The target is the ribonuclease P protein component from Anaplasma.

Target sequence: MRLRGVVTLKKRREFSHARFSGRSASSGGLLLQAVEDPAGPSGSAGLVRVGFTVSKKSGNSVVRNRIRRRLRVVAQDVISASAARGFCYVFVSSSRLSYAKVSDLRSSLVSCLKRLKLYTPASD

Starting nanobody (VHH), numbered sequentially along the chain: QVQLVESGGGLVQAGGSLRLSCAASRRGSSFFQTAWFRQAPGKEREFVAKIITEFDLETYGDSVKGRFTISRDNAEYLVYLQMDSLKPEDTAVYYCAAEDSSGGYLPVNHFKYWGQGTQVTVSS

Predicted complex (target, then binder):
Amino acid sequence: MRLRGVVTLKKRREFSHARFSGRSASSGGLLLQAVEDPAGPSGSAGLVRVGFTVSKKSGNSVVRNRIRRRLRVVAQDVISASAARGFCYVFVSSSRLSYAKVSDLRSSLVSCLKRLKLYTPASD
Amino acid sequence: QVQLVESGGGLVQAGGSLRLSCAASRRGSSFFQTAWFRQAPGKEREFVAKIITEFDLETYGDSVKGRFTISRDNAEYLVYLQMDSLKPEDTAVYYCAAEDSSGGYLPVNHFKYWGQGTQVTVSS
């Protein structure tokens, strides 16, 4: 359950905040929502906060759990290394993610971050 | 040019129900998000509900949560607002709004296309 390099959002209010107050982009059946973290970039010991929304429309419970696991891998790999600090990120799935590989999800996430102007790789 | 057309407004007694529909003038129009707003006489326009269509991600204003449901019909390219447990304070002109951009950096609730509005009147 614990993700390395990021902190998981838990409260419904946090997800609603991202959905209502943030900015968003989609790519490859992934929607990425980003909202400024009220605690700032130093909050949560400097770790980025992430949340996951995998709707019933994305598939049965087996499919949804697989999507969640793959999204967690991608979040650990990409958000911690290449996403702007001071934001909370919520990953939202669609049915298109039912068969998405980790590599596809990684590409989709990077595309979303670039569109939001939140992609901050170590070297540019 | 895309125009949005609302329908389904009318007069209803408190406690009753109405369903509003929003259609694009150009069939097959695809929108990233579609929303309902309302404006009562002498008041500012108020957010009611929105849906990010591919993801069926619904967001509701606090005053209507639990009573109103936004939904869509992909085959007909229609967006609905089901309004249940109507109150006199729901009386307003209801507007459909949409945004066709799925990427890039957008403020929350940015909507490029707007309908002309449909009157909903809830009597005591």

All structures and binding outcomes here are computed, not measured.

## Step 1: Position 55

The mutation is F to I at position 55 in CDR2, where phenylalanine rests against target S26, G29, L30, L31, V92, S93 and S94. Predicted binding is far weaker than for the starting design, which remains the reference. No reliable pose emerges, suggesting that isoleucine cannot cover this patch as the flat ring does.

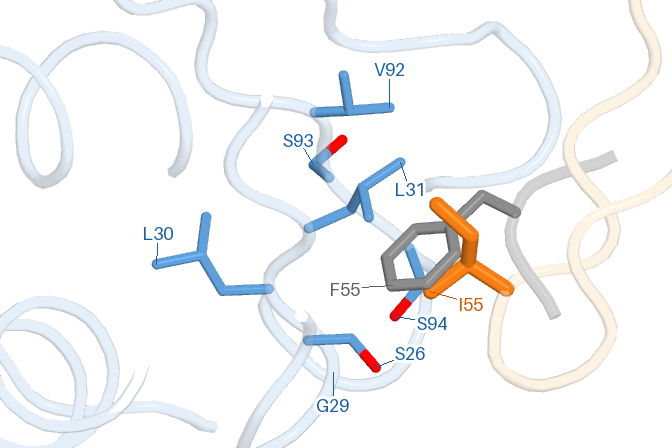
F to I at position 55 near target L31 and V92, with the old side chain gray, the new one orange and target residues blue. In every panel, a dashed line is a polar contact in that particular model; the description keeps to bonds found in a majority of the models.

## Step 2: Positions 55, 56 and 59

CDR2 takes F to S at position 55, D to S at position 56 and T to S at position 59. F55 covers the target's L31 patch, D56 forms a salt bridge with target K57, and T59 touches target R19. The variant scores far below the reference and cannot be placed confidently. Losing the ring may be enough, though the effects are not separated.

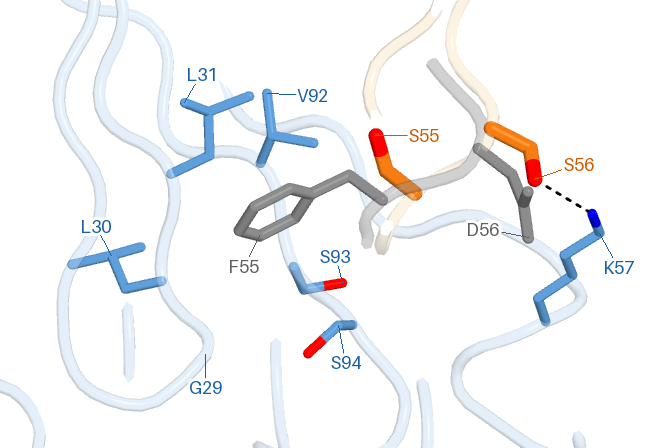
F to S at position 55 and D to S at position 56, near target L31, K57 and V92.

## Step 3: Position 106

In CDR3, L to W at position 106 replaces a leucine that grazes target R23. Predicted binding is stronger, and this becomes the reference. W106 lies along target S24, A25 and S26, with a backbone hydrogen bond to S24. Binder G104 and K50 gain hydrogen bonds to the backbones of target S26 and R19, respectively, while binder V108 leaves target F20. The ring probably helps seat the loop along the target strand.

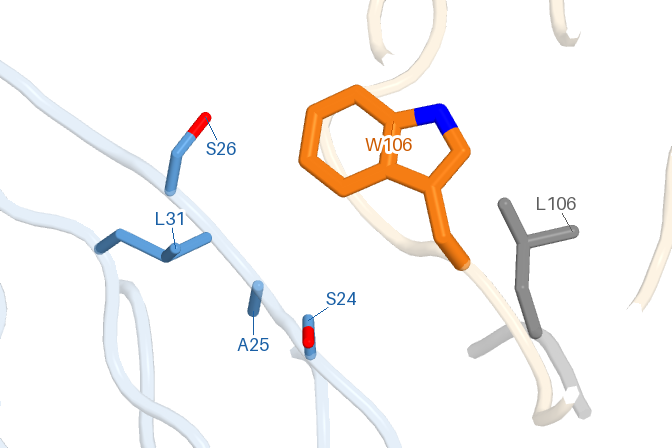
L to W at position 106 beside target S24 to S26, with the old binder overlaid on the new pose.

## Step 4: Position 55

F to T at position 55 replaces the ring lying on target G29 to L31 and V92 to S94. The design underperforms the reference by a wide margin in silico. It has no dependable pose, probably because threonine offers too little nonpolar surface.

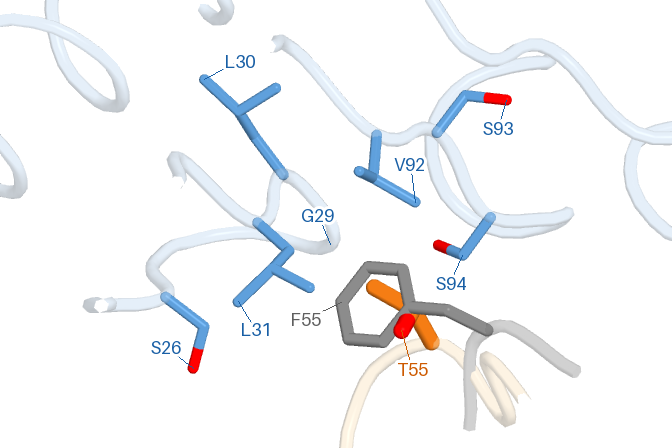
F to T at position 55 near target L31 and V92.

## Step 5: Position 104

G to E at position 104 alters the CDR3 glycine whose backbone pairs with target S26. Predicted binding is reduced. E104 only brushes target R115 and K117, the S26 bond disappears, and binder W106 loses its hold on target S24. Glycine may allow a loop shape that glutamate disturbs.

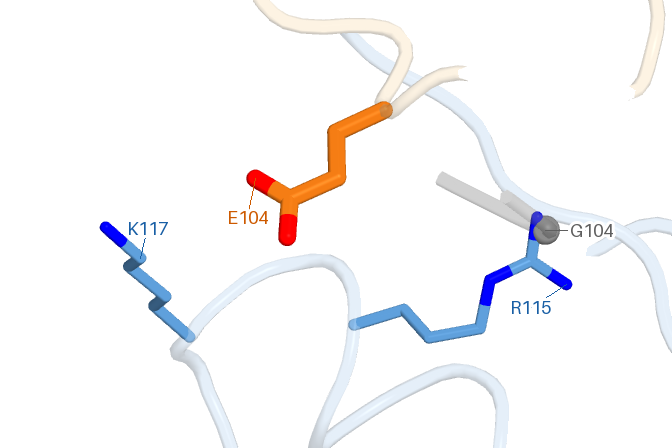
G to E at position 104 near target R115 and K117, with the old binder overlaid on the new pose.

## Step 6: Position 109

N to W at position 109 enlarges a CDR3 residue in light contact with target F20. The variant scores about level with the reference and is not kept. W109 packs against F20 and hydrogen-bonds to its backbone, and binder T59 also reaches F20. Losses elsewhere may cancel these gains: binder K50 loses its bond to target R19, while binder L57 and W106 lose packing with target V92 and S24, respectively.

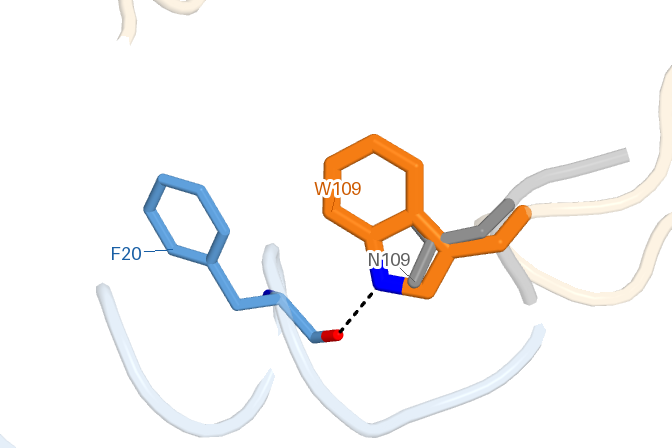
N to W at position 109 beside target F20.

## Step 7: Positions 103, 105 and 108

CDR3 receives G to Y at position 103, Y to M at position 105 and V to Q at position 108. G103 skims target R115, Y105 contacts target R23 and L116, and V108 sits on target S21 to R23. Together they score below the reference. Y103 leans on R115, but M105 hardly reaches R23 and Q108 finds no steady partner. Lost hydrogen bonds from binder K50 and G104 may contribute, though no single mutation can be blamed.

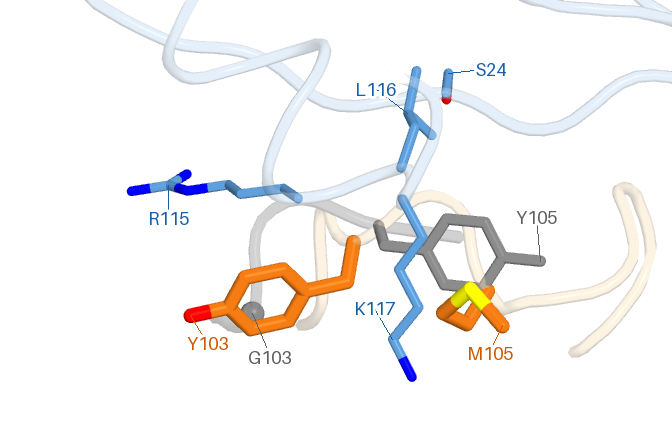
Y to M at position 105 and G to Y at position 103 near target R115 and L116, with the old binder overlaid on the new pose.

## Step 8: Position 107

P to E at position 107 changes a CDR3 proline that just reaches target R23. Predicted binding is weaker. E107 makes only glancing contact with target G22 and R23. Binder T59 and V108 gain packing with target F20, but binder G104 and W106 lose their contacts with target S26, suggesting a less well seated loop.

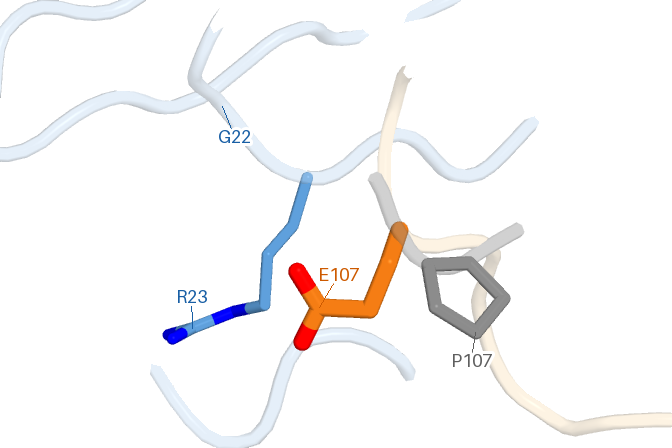
P to E at position 107 near target G22 and R23.

## Step 9: Position 108

V to L at position 108 lengthens the CDR3 side chain resting on target S21, G22 and R23. This underperforms the reference in silico. L108 keeps S21 and G22 but loses R23, while binder T59 gains target F20. Leucine may fit this turn less closely.

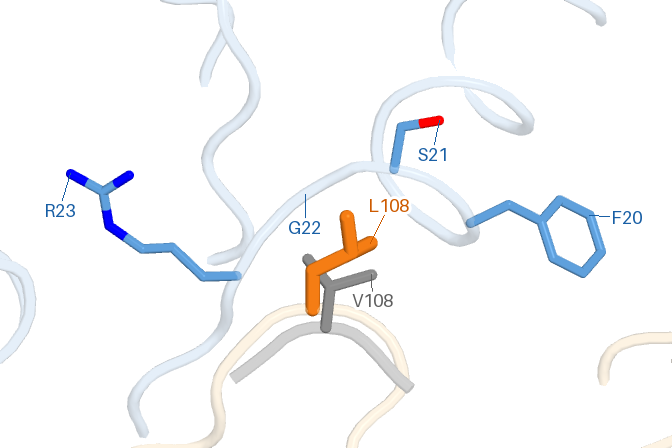
V to L at position 108 beside target F20 to R23.

## Step 10: Position 55

F to I at position 55 now comes in the W106 background, where the phenylalanine still covers target L31 and V92. Predicted binding is greatly reduced, with no trustworthy pose. The added CDR3 contacts apparently cannot make up for the missing ring.

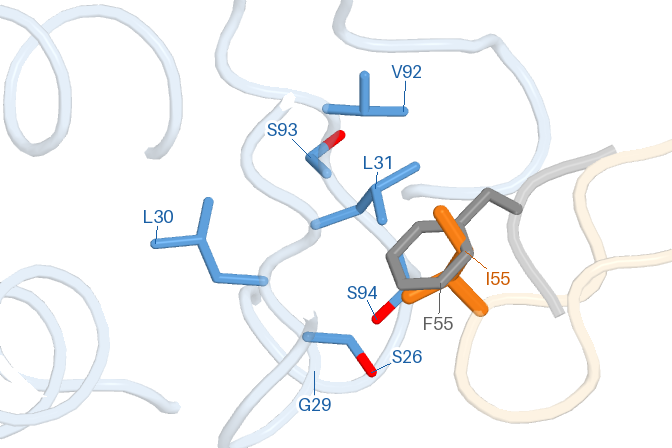
F to I at position 55 among target G29 to L31 and V92 to S94.

## Step 11: Position 58

E to Y at position 58 replaces a CDR2 glutamate in marginal contact with target R19. The design scores below the reference. Y58 merely skims target R19 and K57, while binder G104 and W106 lose contacts along target S24 to S26. The local contacts do not explain this effect on CDR3.

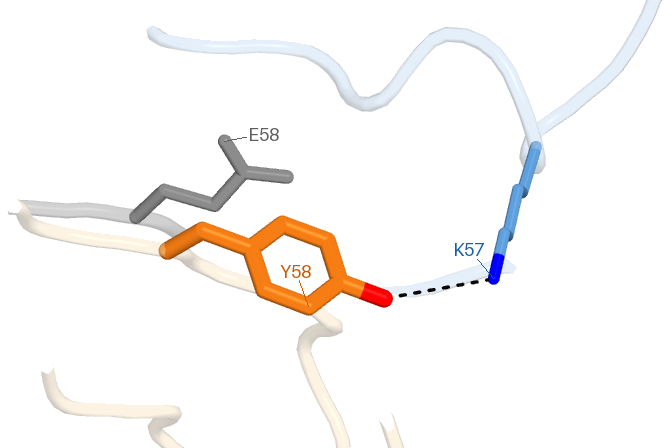
E to Y at position 58 near target K57.

## Step 12: Positions 32, 56 and 108

This step combines F to M at position 32 in CDR1, D to R at position 56 and V to I at position 108. The old residues touch target L31, K57 and S21 to R23, respectively. Predicted binding is much weaker. M32 only grazes target S26, R56 puts positive charge beside K57, and I108 trades target R23 for F20. CDR3 also loses contacts with S26. Repulsion and lost packing are plausible causes, but neither is isolated.

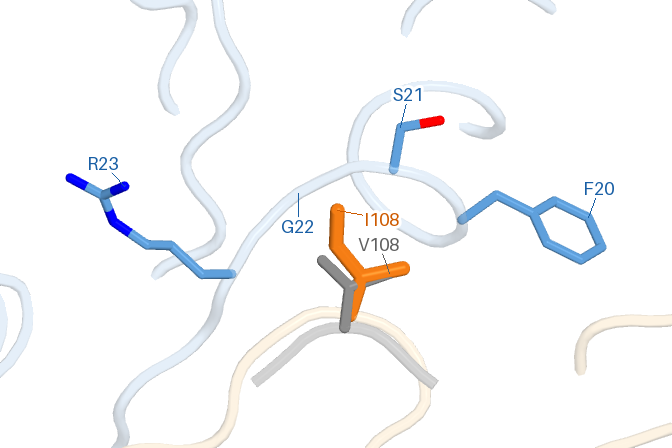
V to I at position 108 beside target F20 to R23.

## Step 13: Position 57

L to W at position 57 changes a CDR2 leucine lying against target R19 and V92. The variant scores far below the reference. No reliable pose is found, perhaps because tryptophan is too bulky for this space.

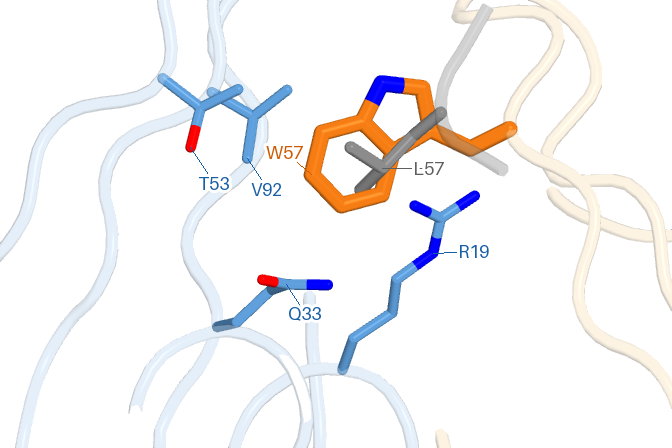
L to W at position 57 near target R19, Q33, T53 and V92.

## Step 14: Position 106

W to Y at position 106 exchanges the ring running along target S24 to S26. Predicted binding is essentially unchanged, and W106 stays. Y106 preserves the S24 backbone bond and the packing with S24 and A25, and hydrogen-bonds to S26. Either aromatic residue seems to suit this strand.

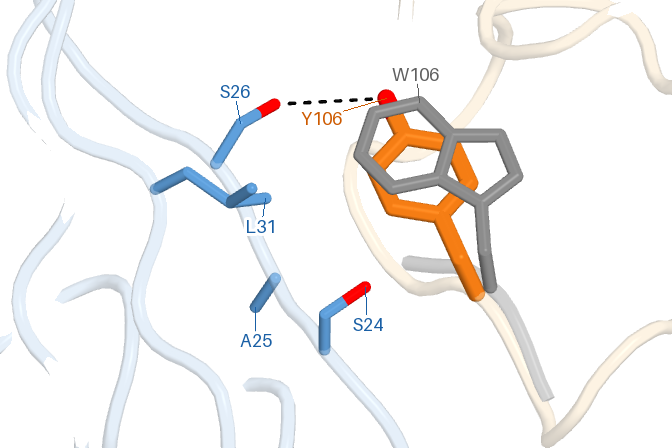
W to Y at position 106 beside target S24 to S26.

## Step 15: Positions 53, 107 and 108

The mutations are T to I at position 53, P to R at position 107 and V to N at position 108. Binder T53 in CDR2 has no steady contact, P107 brushes target R23, and V108 rests on target S21 to R23. The combination outperforms the reference in silico and replaces it.

I53 still has no steady partner, and R107 only grazes target G22 and R23. N108 hydrogen-bonds to target S24 and the backbones of A18, R19 and G22, and binder T59 gains target F20. The short amide's fit to exposed backbone is the likeliest explanation, but it is not tested alone.

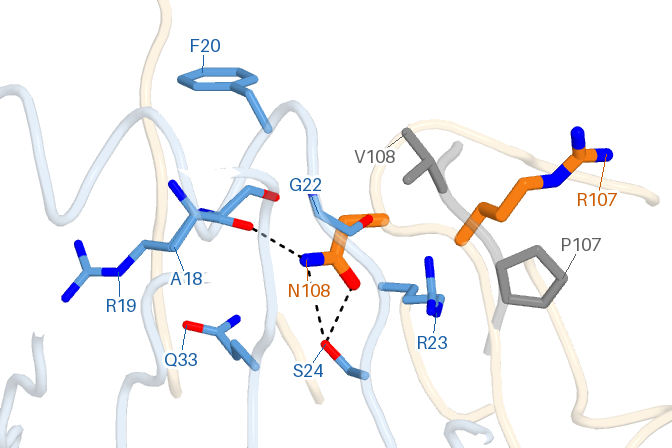
V to N at position 108 and P to R at position 107, near target A18, R19, G22 and S24.

## Step 16: Position 105

Y to V at position 105 replaces the CDR3 tyrosine touching target R23 and L116. Predicted binding is improved, and the mutation is kept. V105 packs against target R115 instead, while binder framework K65 comes near the like-charged target R12. The compact side chain may sit more easily by the R115 helix, though the contacts do not clearly explain the gain.

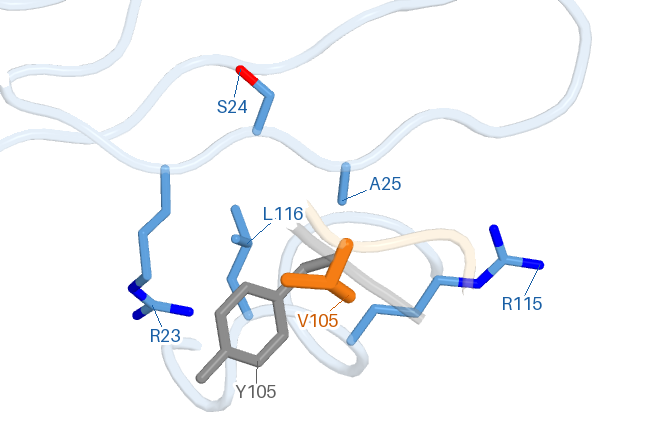
Y to V at position 105 near target R23, R115 and L116.

## The final design and what the target favors

The best design comes from step 16, with far stronger predicted binding than the start. It carries T to I at position 53, Y to V at position 105, L to W at position 106, P to R at position 107 and V to N at position 108.

Final sequence: QVQLVESGGGLVQAGGSLRLSCAASRRGSSFFQTAWFRQAPGKEREFVAKIIIEFDLETYGDSVKGRFTISRDNAEYLVYLQMDSLKPEDTAVYYCAAEDSSGGVWRNNHFKYWGQGTQVTVSS

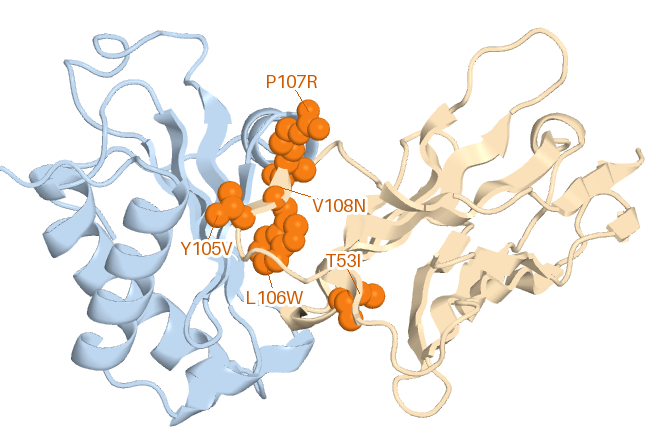
The final complex, with the target pale blue, the binder pale orange and side chains that differ from the start as orange spheres.

The predictions favor F55 on the target patch around L31 and V92, supported by binder F32, I52 and L57. Acidic binder residues E54 and D56 face target R96 and K57, respectively. Binder F47 and T59 cover target F20, and binder K50 bonds to the backbone of target R19.

In CDR3, they favor tryptophan or tyrosine at position 106 along target S24 to S26, glycine at 104 and a compact valine at 105. Asparagine at 108 appears well matched to the target backbone around A18 and G22, although it is only tested together with I53 and R107.

Above all, the predictions argue against isoleucine, threonine or serine at binder position 55 and tryptophan at 57. Glutamate at 104 or 107 is disfavored despite nearby basic target residues, as are tyrosine at 58 and leucine at 108. Positive charge at 56 is suspect, on the evidence of a combined step only.